Mutating a minibinder against a RelE/ParE family toxin

The target is a type II toxin-antitoxin system RelE/ParE family toxin from Clostridia, possibly a single domain of it.

Target sequence: MRRKIRFRRTHTYNEELLNIREFNRELAEQIEEKREYFERCLTNPPYLPSPGLNMETLEGKITRPDWLRGYPKLYSFRVNKYARVIFWWAEDGTCEYLFPFAKHYRRS

Starting binder: MSESEFRRFARRFLFGVRYVLAMVLFMGDDENAKKITESDIEFLDDIERKLVKGVSPEQLKEFYKQIKERSPSAFKLLIDSIGDDPKLLKFLEQ

In silico complex, binder last:
Amino acid sequence: MRRKIRFRRTHTYNEELLNIREFNRELAEQIEEKREYFERCLTNPPYLPSPGLNMETLEGKITRPDWLRGYPKLYSFRVNKYARVIFWWAEDGTCEYLFPFAKHYRRS
Amino acid sequence: MSESEFRRFARRFLFGVRYVLAMVLFMGDDENAKKITESDIEFLDDIERKLVKGVSPEQLKEFYKQIKERSPSAFKLLIDSIGDDPKLLKFLEQ
Repeated sequence: MRRKIRFRRTHTYNEELLNIREFNRELAEQIEEKREYFERCLTNPPYLPSPGLNMETLEGKITRPDWLRGYPKLYSFRVNKYARVIFWWAEDGTCEYLFPFAKHYRRS
Repeated sequence: MSESEFRRFARRFLFGVRYVLAMVLFMGDDENAKKITESDIEFLDDIERKLVKGVSPEQLKEFYKQIKERSPSAFKLLIDSIGDDPKLLKFLEQ
């Protein structure tokens, strides 16, 4: 039985995804594939992120940077060892994706 | 340099600074992220705030230099994010 959940990609999420795609198309595709998998996990039994998503909450930090300060609780899920997606739950129950972040292999 | 090209550079650099801060918050086991202090976080947050408000080309190059001098670990993470943009790197290293 599929559970109904609203998901939304923010403007900032879409901007950074385009930046990633410009320089690493495969990584941008992996991010979106994992996001879609995350949505399937939440909307289908058992309605939980799989362990491989390594979903984490921001805990115990005293200081947040300004662009993340307006969110009561932040979460992330793992795309691969170099990339995560930051999201939160809006008051209306919407899952909003705020920022994908990824390490680029070739330039470090 | 055209105004549109600089606007792209500034936006790319802003996302690079946000990447460093996100690594500290969410990837604390990373060998570079774990070396970034609370003082470094405040410094980077101040840079992020200024970048959002708007900066000059000279300020952008100064921020790059300050990050490099202040924290090799933060600089490494910044390069992990922006280092595949050769035009931006050429500009920052002038």

All structures and binding changes described here are computed predictions, not lab measurements.

The first step is M23Q, and predicted affinity falls sharply. M23, in the binder's first helix, rests against the target's F101, and with glutamine there the model cannot place the binder reliably. A polar amide is probably a poor substitute for a greasy side chain beside that aromatic ring. The starting sequence remains the working design.

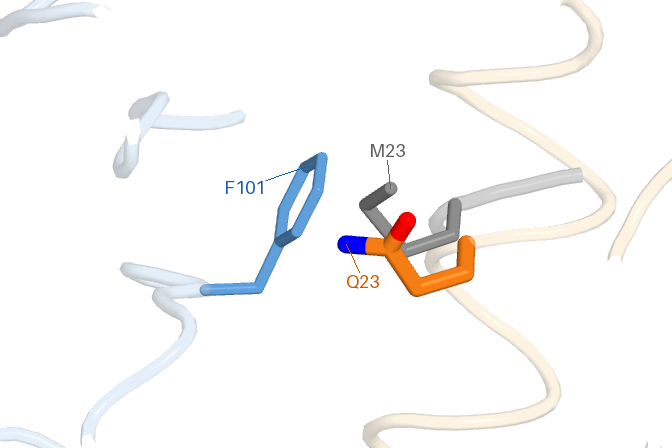
M23Q beside the target's F101, with the old side chain in gray, the new one in orange and target residues in blue. These views use one predicted model apiece and draw its polar contacts as dashes; a bond that most other predictions lack is treated as absent in the text.

Next comes D45Q+R49E, which lowers predicted affinity. Both positions are in the binder's second helix. D45 touches the target's P65, hydrogen bonds to the backbone of D66 and pairs with R69, while the binder's R49 forms a salt bridge with D66. The mutant has no dependable binding mode. Turning that salt bridge into a meeting of two acids could be the cause, but either mutation may contribute, and both are dropped.

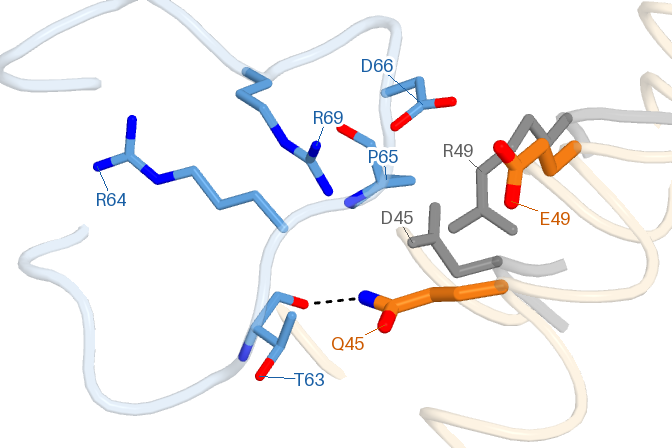
D45Q+R49E, with the target's T63, R64, P65, D66 and R69.

With D84Y, predicted affinity rises sharply. Tyrosine at this binder loop position keeps what aspartate had: contact with the target's F23 and H104, including a hydrogen bond to the latter. Its ring likely makes a better neighbor for F23 than a charged carboxylate does. The binder's R12 also gains a salt bridge with the target's E22 and contact with F23, though D45 loses its pairing with the target's R69. D84Y joins the working design.

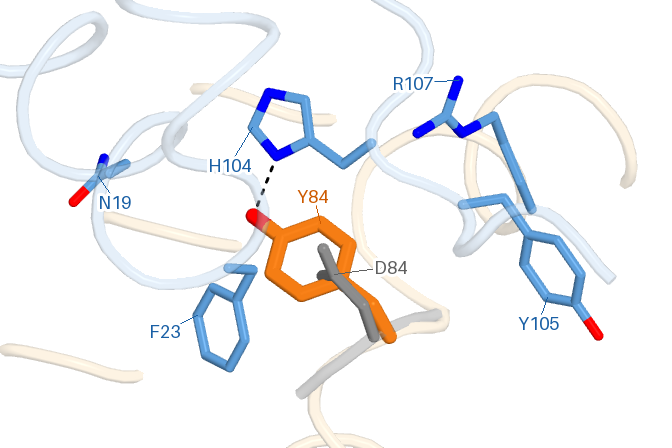
D84Y, with the target's N19, F23, H104, Y105 and R107.

F15K brings a fall in predicted affinity. F15, in the binder's first helix, lies across the target's T12, E15, E16 and F99. Lysine might seem a natural partner for the glutamates, but it finds no lasting contact. The binder shifts, and its R11 and R12 lose their salt bridges. This spot appears to need nonpolar packing more than a complementary charge, so the lysine is not kept.

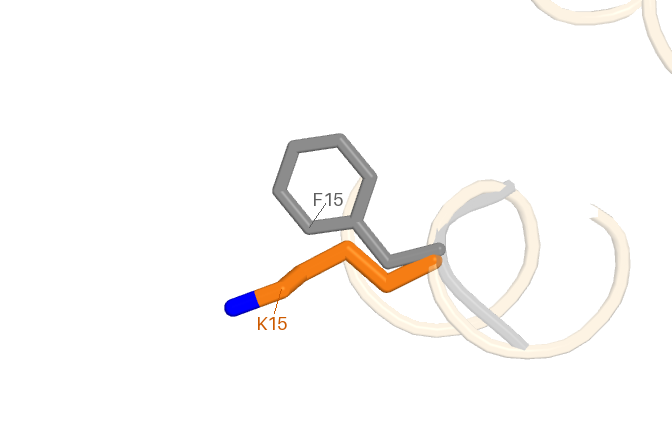
F15K, with the old binder laid onto the new pose and no target residue near enough to draw.

The following step, F15M+L21D, raises predicted affinity by a large margin. Methionine still covers the target's T12, E15 and E16, though not F99, which the binder's A22 now touches. Further along the first helix, L21 contacted only the target's P65. Aspartate keeps that contact and adds a hydrogen bond to W67, whose indole NH is a natural donor for a carboxylate. The binder's E38 and I41 also settle against the target's T63 and P65. This step alone cannot divide the credit, and both mutations enter the working design.

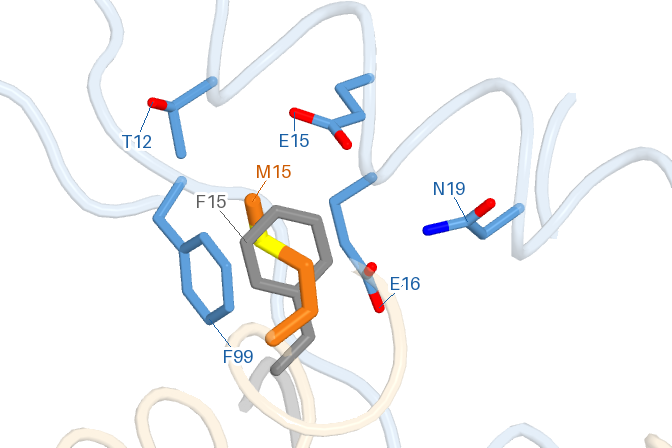
F15M, with the target's T12, E15, E16, N19 and F99.

Predicted affinity holds steady with R49H+S81K. Histidine replaces the salt bridge to the target's D66 with a hydrogen bond and packing. In the binder's fourth helix, S81 has a backbone hydrogen bond with the target's H104, whereas lysine pairs with E16 and touches Y105. The exchanges may simply balance, and neither mutation is adopted.

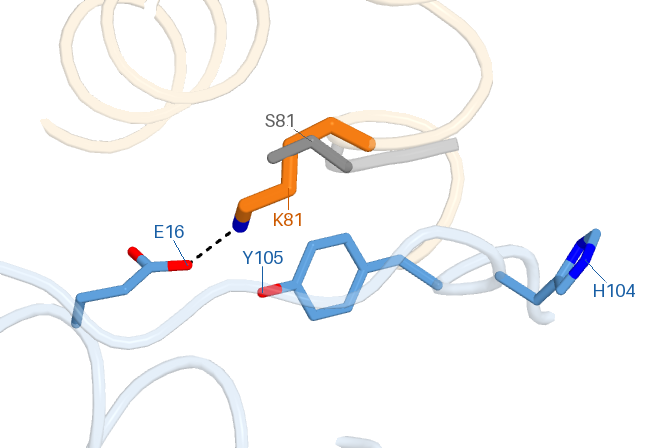
S81K, with the target's E16, H104 and Y105.

R18E+R49H sends predicted affinity down steeply. R18, in the binder's first helix, lies against the target's W67 and F99, rings that suit arginine's long chain and flat, positive tip. Glutamate makes no stable contact, and this time H49 makes none either. Since R49H was tolerated in the previous pair, losing R18 is the likelier cause, although it is not tested alone. The pair is discarded.

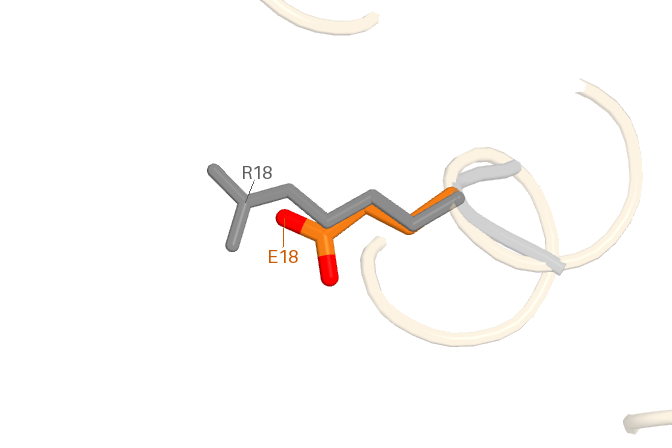
R18E, with the old binder laid onto the new pose and no target residue close enough to show.

M27L leaves predicted affinity about where it was. Just past the binder's first helix, leucine leans on the target's F101 as methionine did, which suggests that either nonpolar side chain will serve. The working design keeps M27.

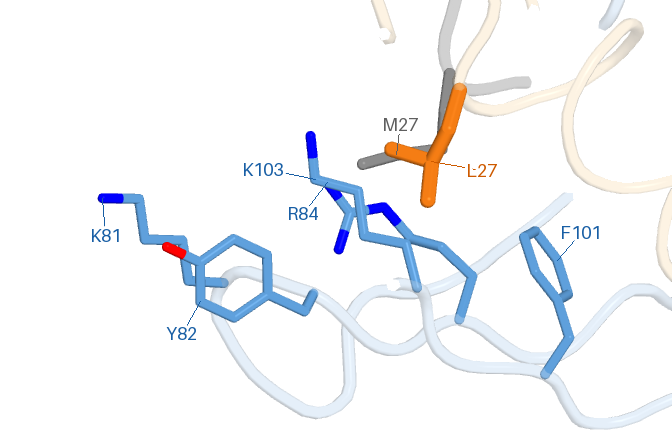
M27L, with the target's K81, Y82, R84, F101 and K103.

Y84W makes no appreciable difference to predicted affinity. In the current working design, Y84 contacts the target's F23, Y105 and R106. Tryptophan stays on F23 but otherwise meets N19, E22 and H104, while the binder's R12 and D85 lose touch with F23. The larger ring seems only to trade contacts, so tyrosine stays.

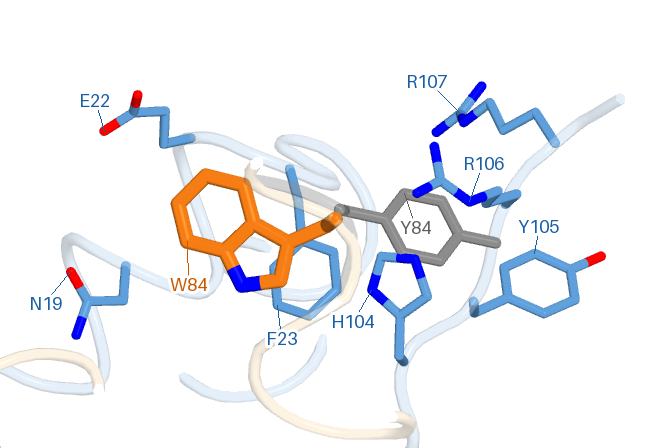
Y84W among the target's N19, E22, F23 and H104 to R107.

Predicted affinity is also unchanged by Y84F. Phenylalanine gives up the target's Y105 and R106 for N19 and E22, again holding on to F23. The tyrosine hydroxyl appears dispensable, but removing it gains nothing and the mutation is set aside.

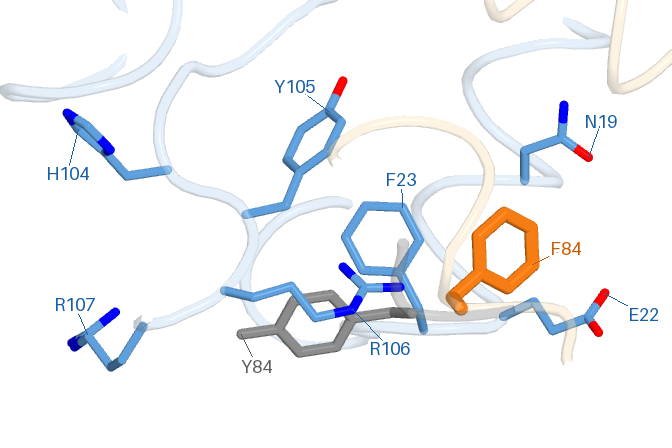
Y84F, with the target's N19, E22, F23 and H104 to R107.

After Y19V, predicted affinity stays level. Y19, in the binder's first helix, spans the target's F101, A102 and K103, while the smaller valine sits against F99 and F101. Elsewhere, the binder's R8 picks up a salt bridge with the target's E22. Nonpolar contact with F101 may be enough here, even without a ring. Y19 is retained.

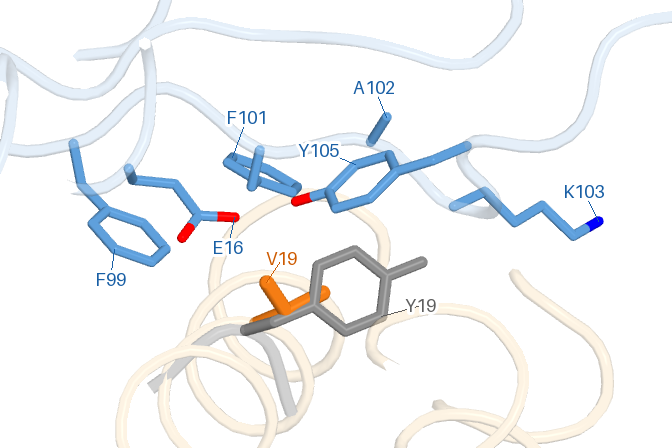
Y19V, with the target's E16, F99, F101, A102, K103 and Y105.

The pair E38T+R49H has essentially no effect on predicted affinity. In the binder's second helix, threonine touches and hydrogen bonds to the target's T63 just as glutamate did, and histidine again hydrogen bonds to D66. Polar partners seem sufficient at these positions, with or without a full charge. The working design does not change.

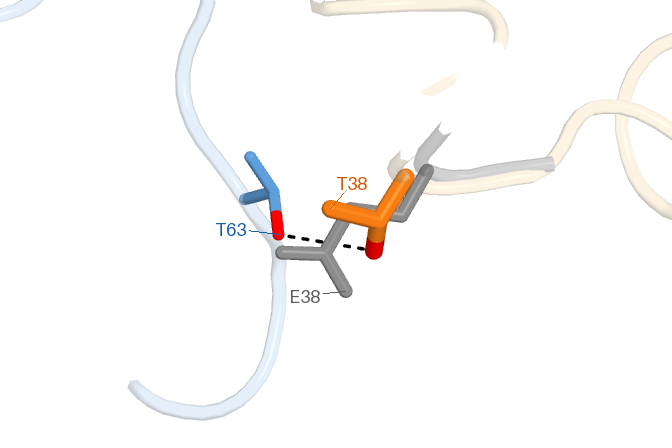
E38T beside the target's T63.

Predicted affinity falls with S81K+D85H. K81 again pairs with the target's E16 in place of the backbone hydrogen bond to H104, but now misses Y105. In the binder's neighboring loop, D85 touched the target's F23, and histidine has no consistent partner. The earlier tolerance of S81K points toward D85H, though the effect could belong to the combination. Neither goes forward.

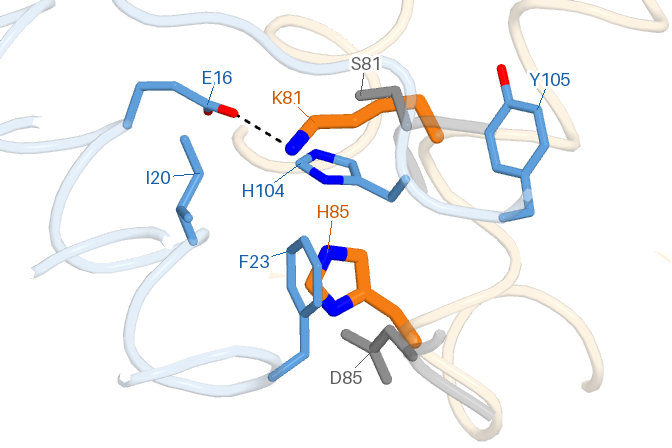
S81K+D85H, with the target's E16, I20, F23, H104 and Y105.

On its own, S81I reduces predicted affinity. The backbone hydrogen bond to the target's H104 disappears, and isoleucine only grazes A102 and Y105. The binder's M15 also loses the target's T12 and E15, and its R18 loses F99. Lysine at least offered a salt bridge in exchange, whereas this branched side chain seems to disturb the fit with little in return. Serine stays.

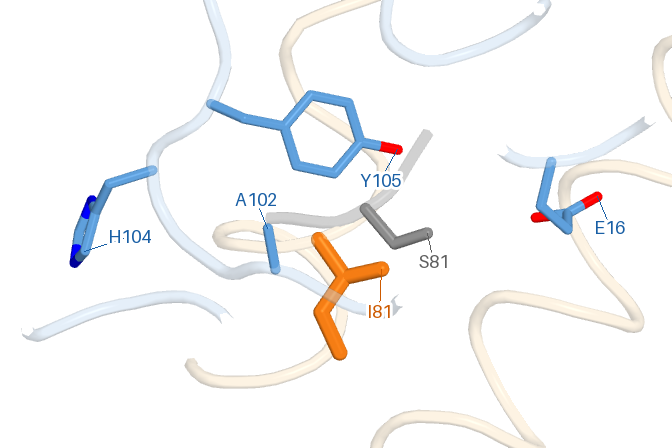
S81I, with the target's E16, A102, H104 and Y105.

Next is the reversion D21L, and predicted affinity drops. Leucine still touches the target's P65 but cannot hydrogen bond to W67, and the binder's E38 and I41 lose their packing on the target's T63 and P65. These are the contacts that arrived with F15M+L21D. Aspartate therefore contributes in its own right, probably by helping to seat the binder on this target loop, and it is kept.

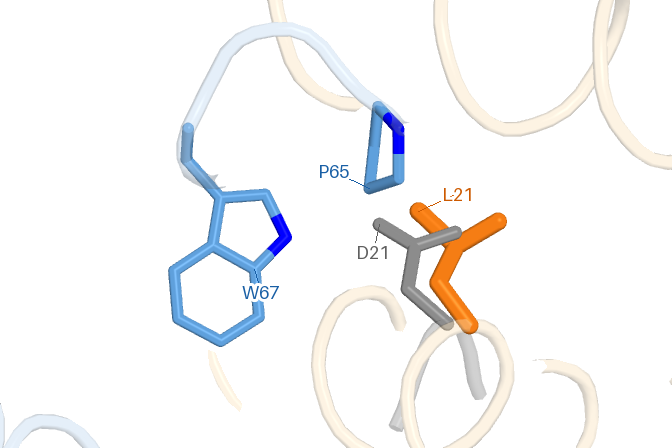
D21L, with the target's P65 and W67.

Y84L gives about the same predicted affinity as the working design. Leucine contacts only the target's F23, leaving Y105 and R106 behind. Since tyrosine, tryptophan, phenylalanine and leucine all fare alike, the gain over aspartate likely comes from placing an uncharged, hydrophobic side chain on F23. Y84 remains.

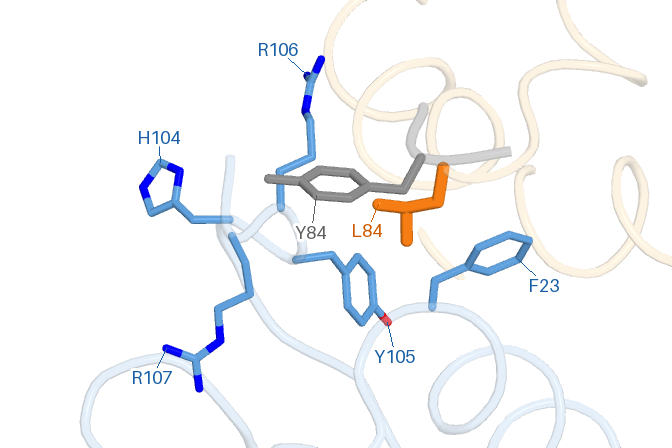
Y84L, with the target's F23 and H104 to R107.

With R12Q, predicted affinity declines. From the binder's first helix, R12 hydrogen bonds to the target's N19, lies against N19 and F23, and forms a salt bridge with E22. Glutamine, shorter and neutral, merely brushes N19 and F23. Arginine's reach and charge both seem useful here, and the mutation is left out.

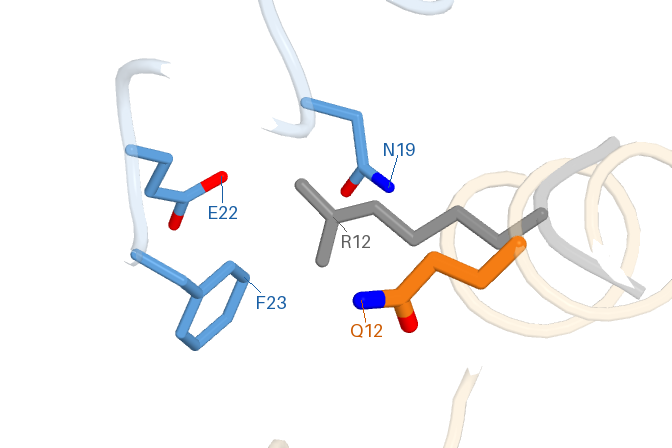
R12Q, with the target's N19, E22 and F23.

The best design overall carries F15M+L21D+D84Y, and its predicted affinity is far above that of the starting binder, with a confidently modelled interface.

Final binder: MSESEFRRFARRFLMGVRYVDAMVLFMGDDENAKKITESDIEFLDDIERKLVKGVSPEQLKEFYKQIKERSPSAFKLLIDSIGYDPKLLKFLEQ

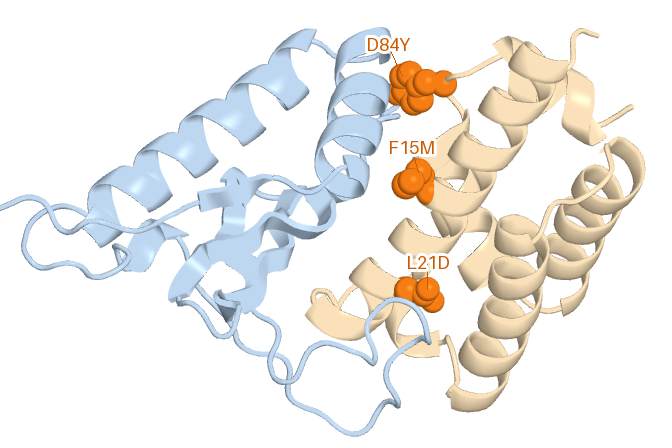
The final complex, with the target in pale blue, the binder in pale orange and the side chains that differ from the start as orange spheres.

For this target, the predictions favor a first helix that brings nonpolar side chains to the surface: methionine or phenylalanine at binder position 15 over the target's T12, E15 and E16, and M23 on the target's F101. The binder's L25 and F26, never varied, extend that packing toward the target's L58. A sizable hydrophobic residue at binder position 84, aromatic or not, suits the target's F23.

Around this packing, the predictions favor aspartate at binder position 21 to hydrogen bond with the target's W67, arginine at 12 for the target's N19 and E22, and serine at 81 near its H104. On the less direct evidence of paired mutations, the binder's R18, D45 and D85 are worth keeping, along with arginine or histidine at 49 facing the target's D66. Binder positions 19, 27 and 38 tolerate substitutes that preserve their nonpolar or hydrogen-bonding roles.

The predictions argue against lysine at binder position 15, glutamine at 12 or 23, leucine at 21, isoleucine at 81 and aspartate at 84, and more tentatively against acids at 18 or 49.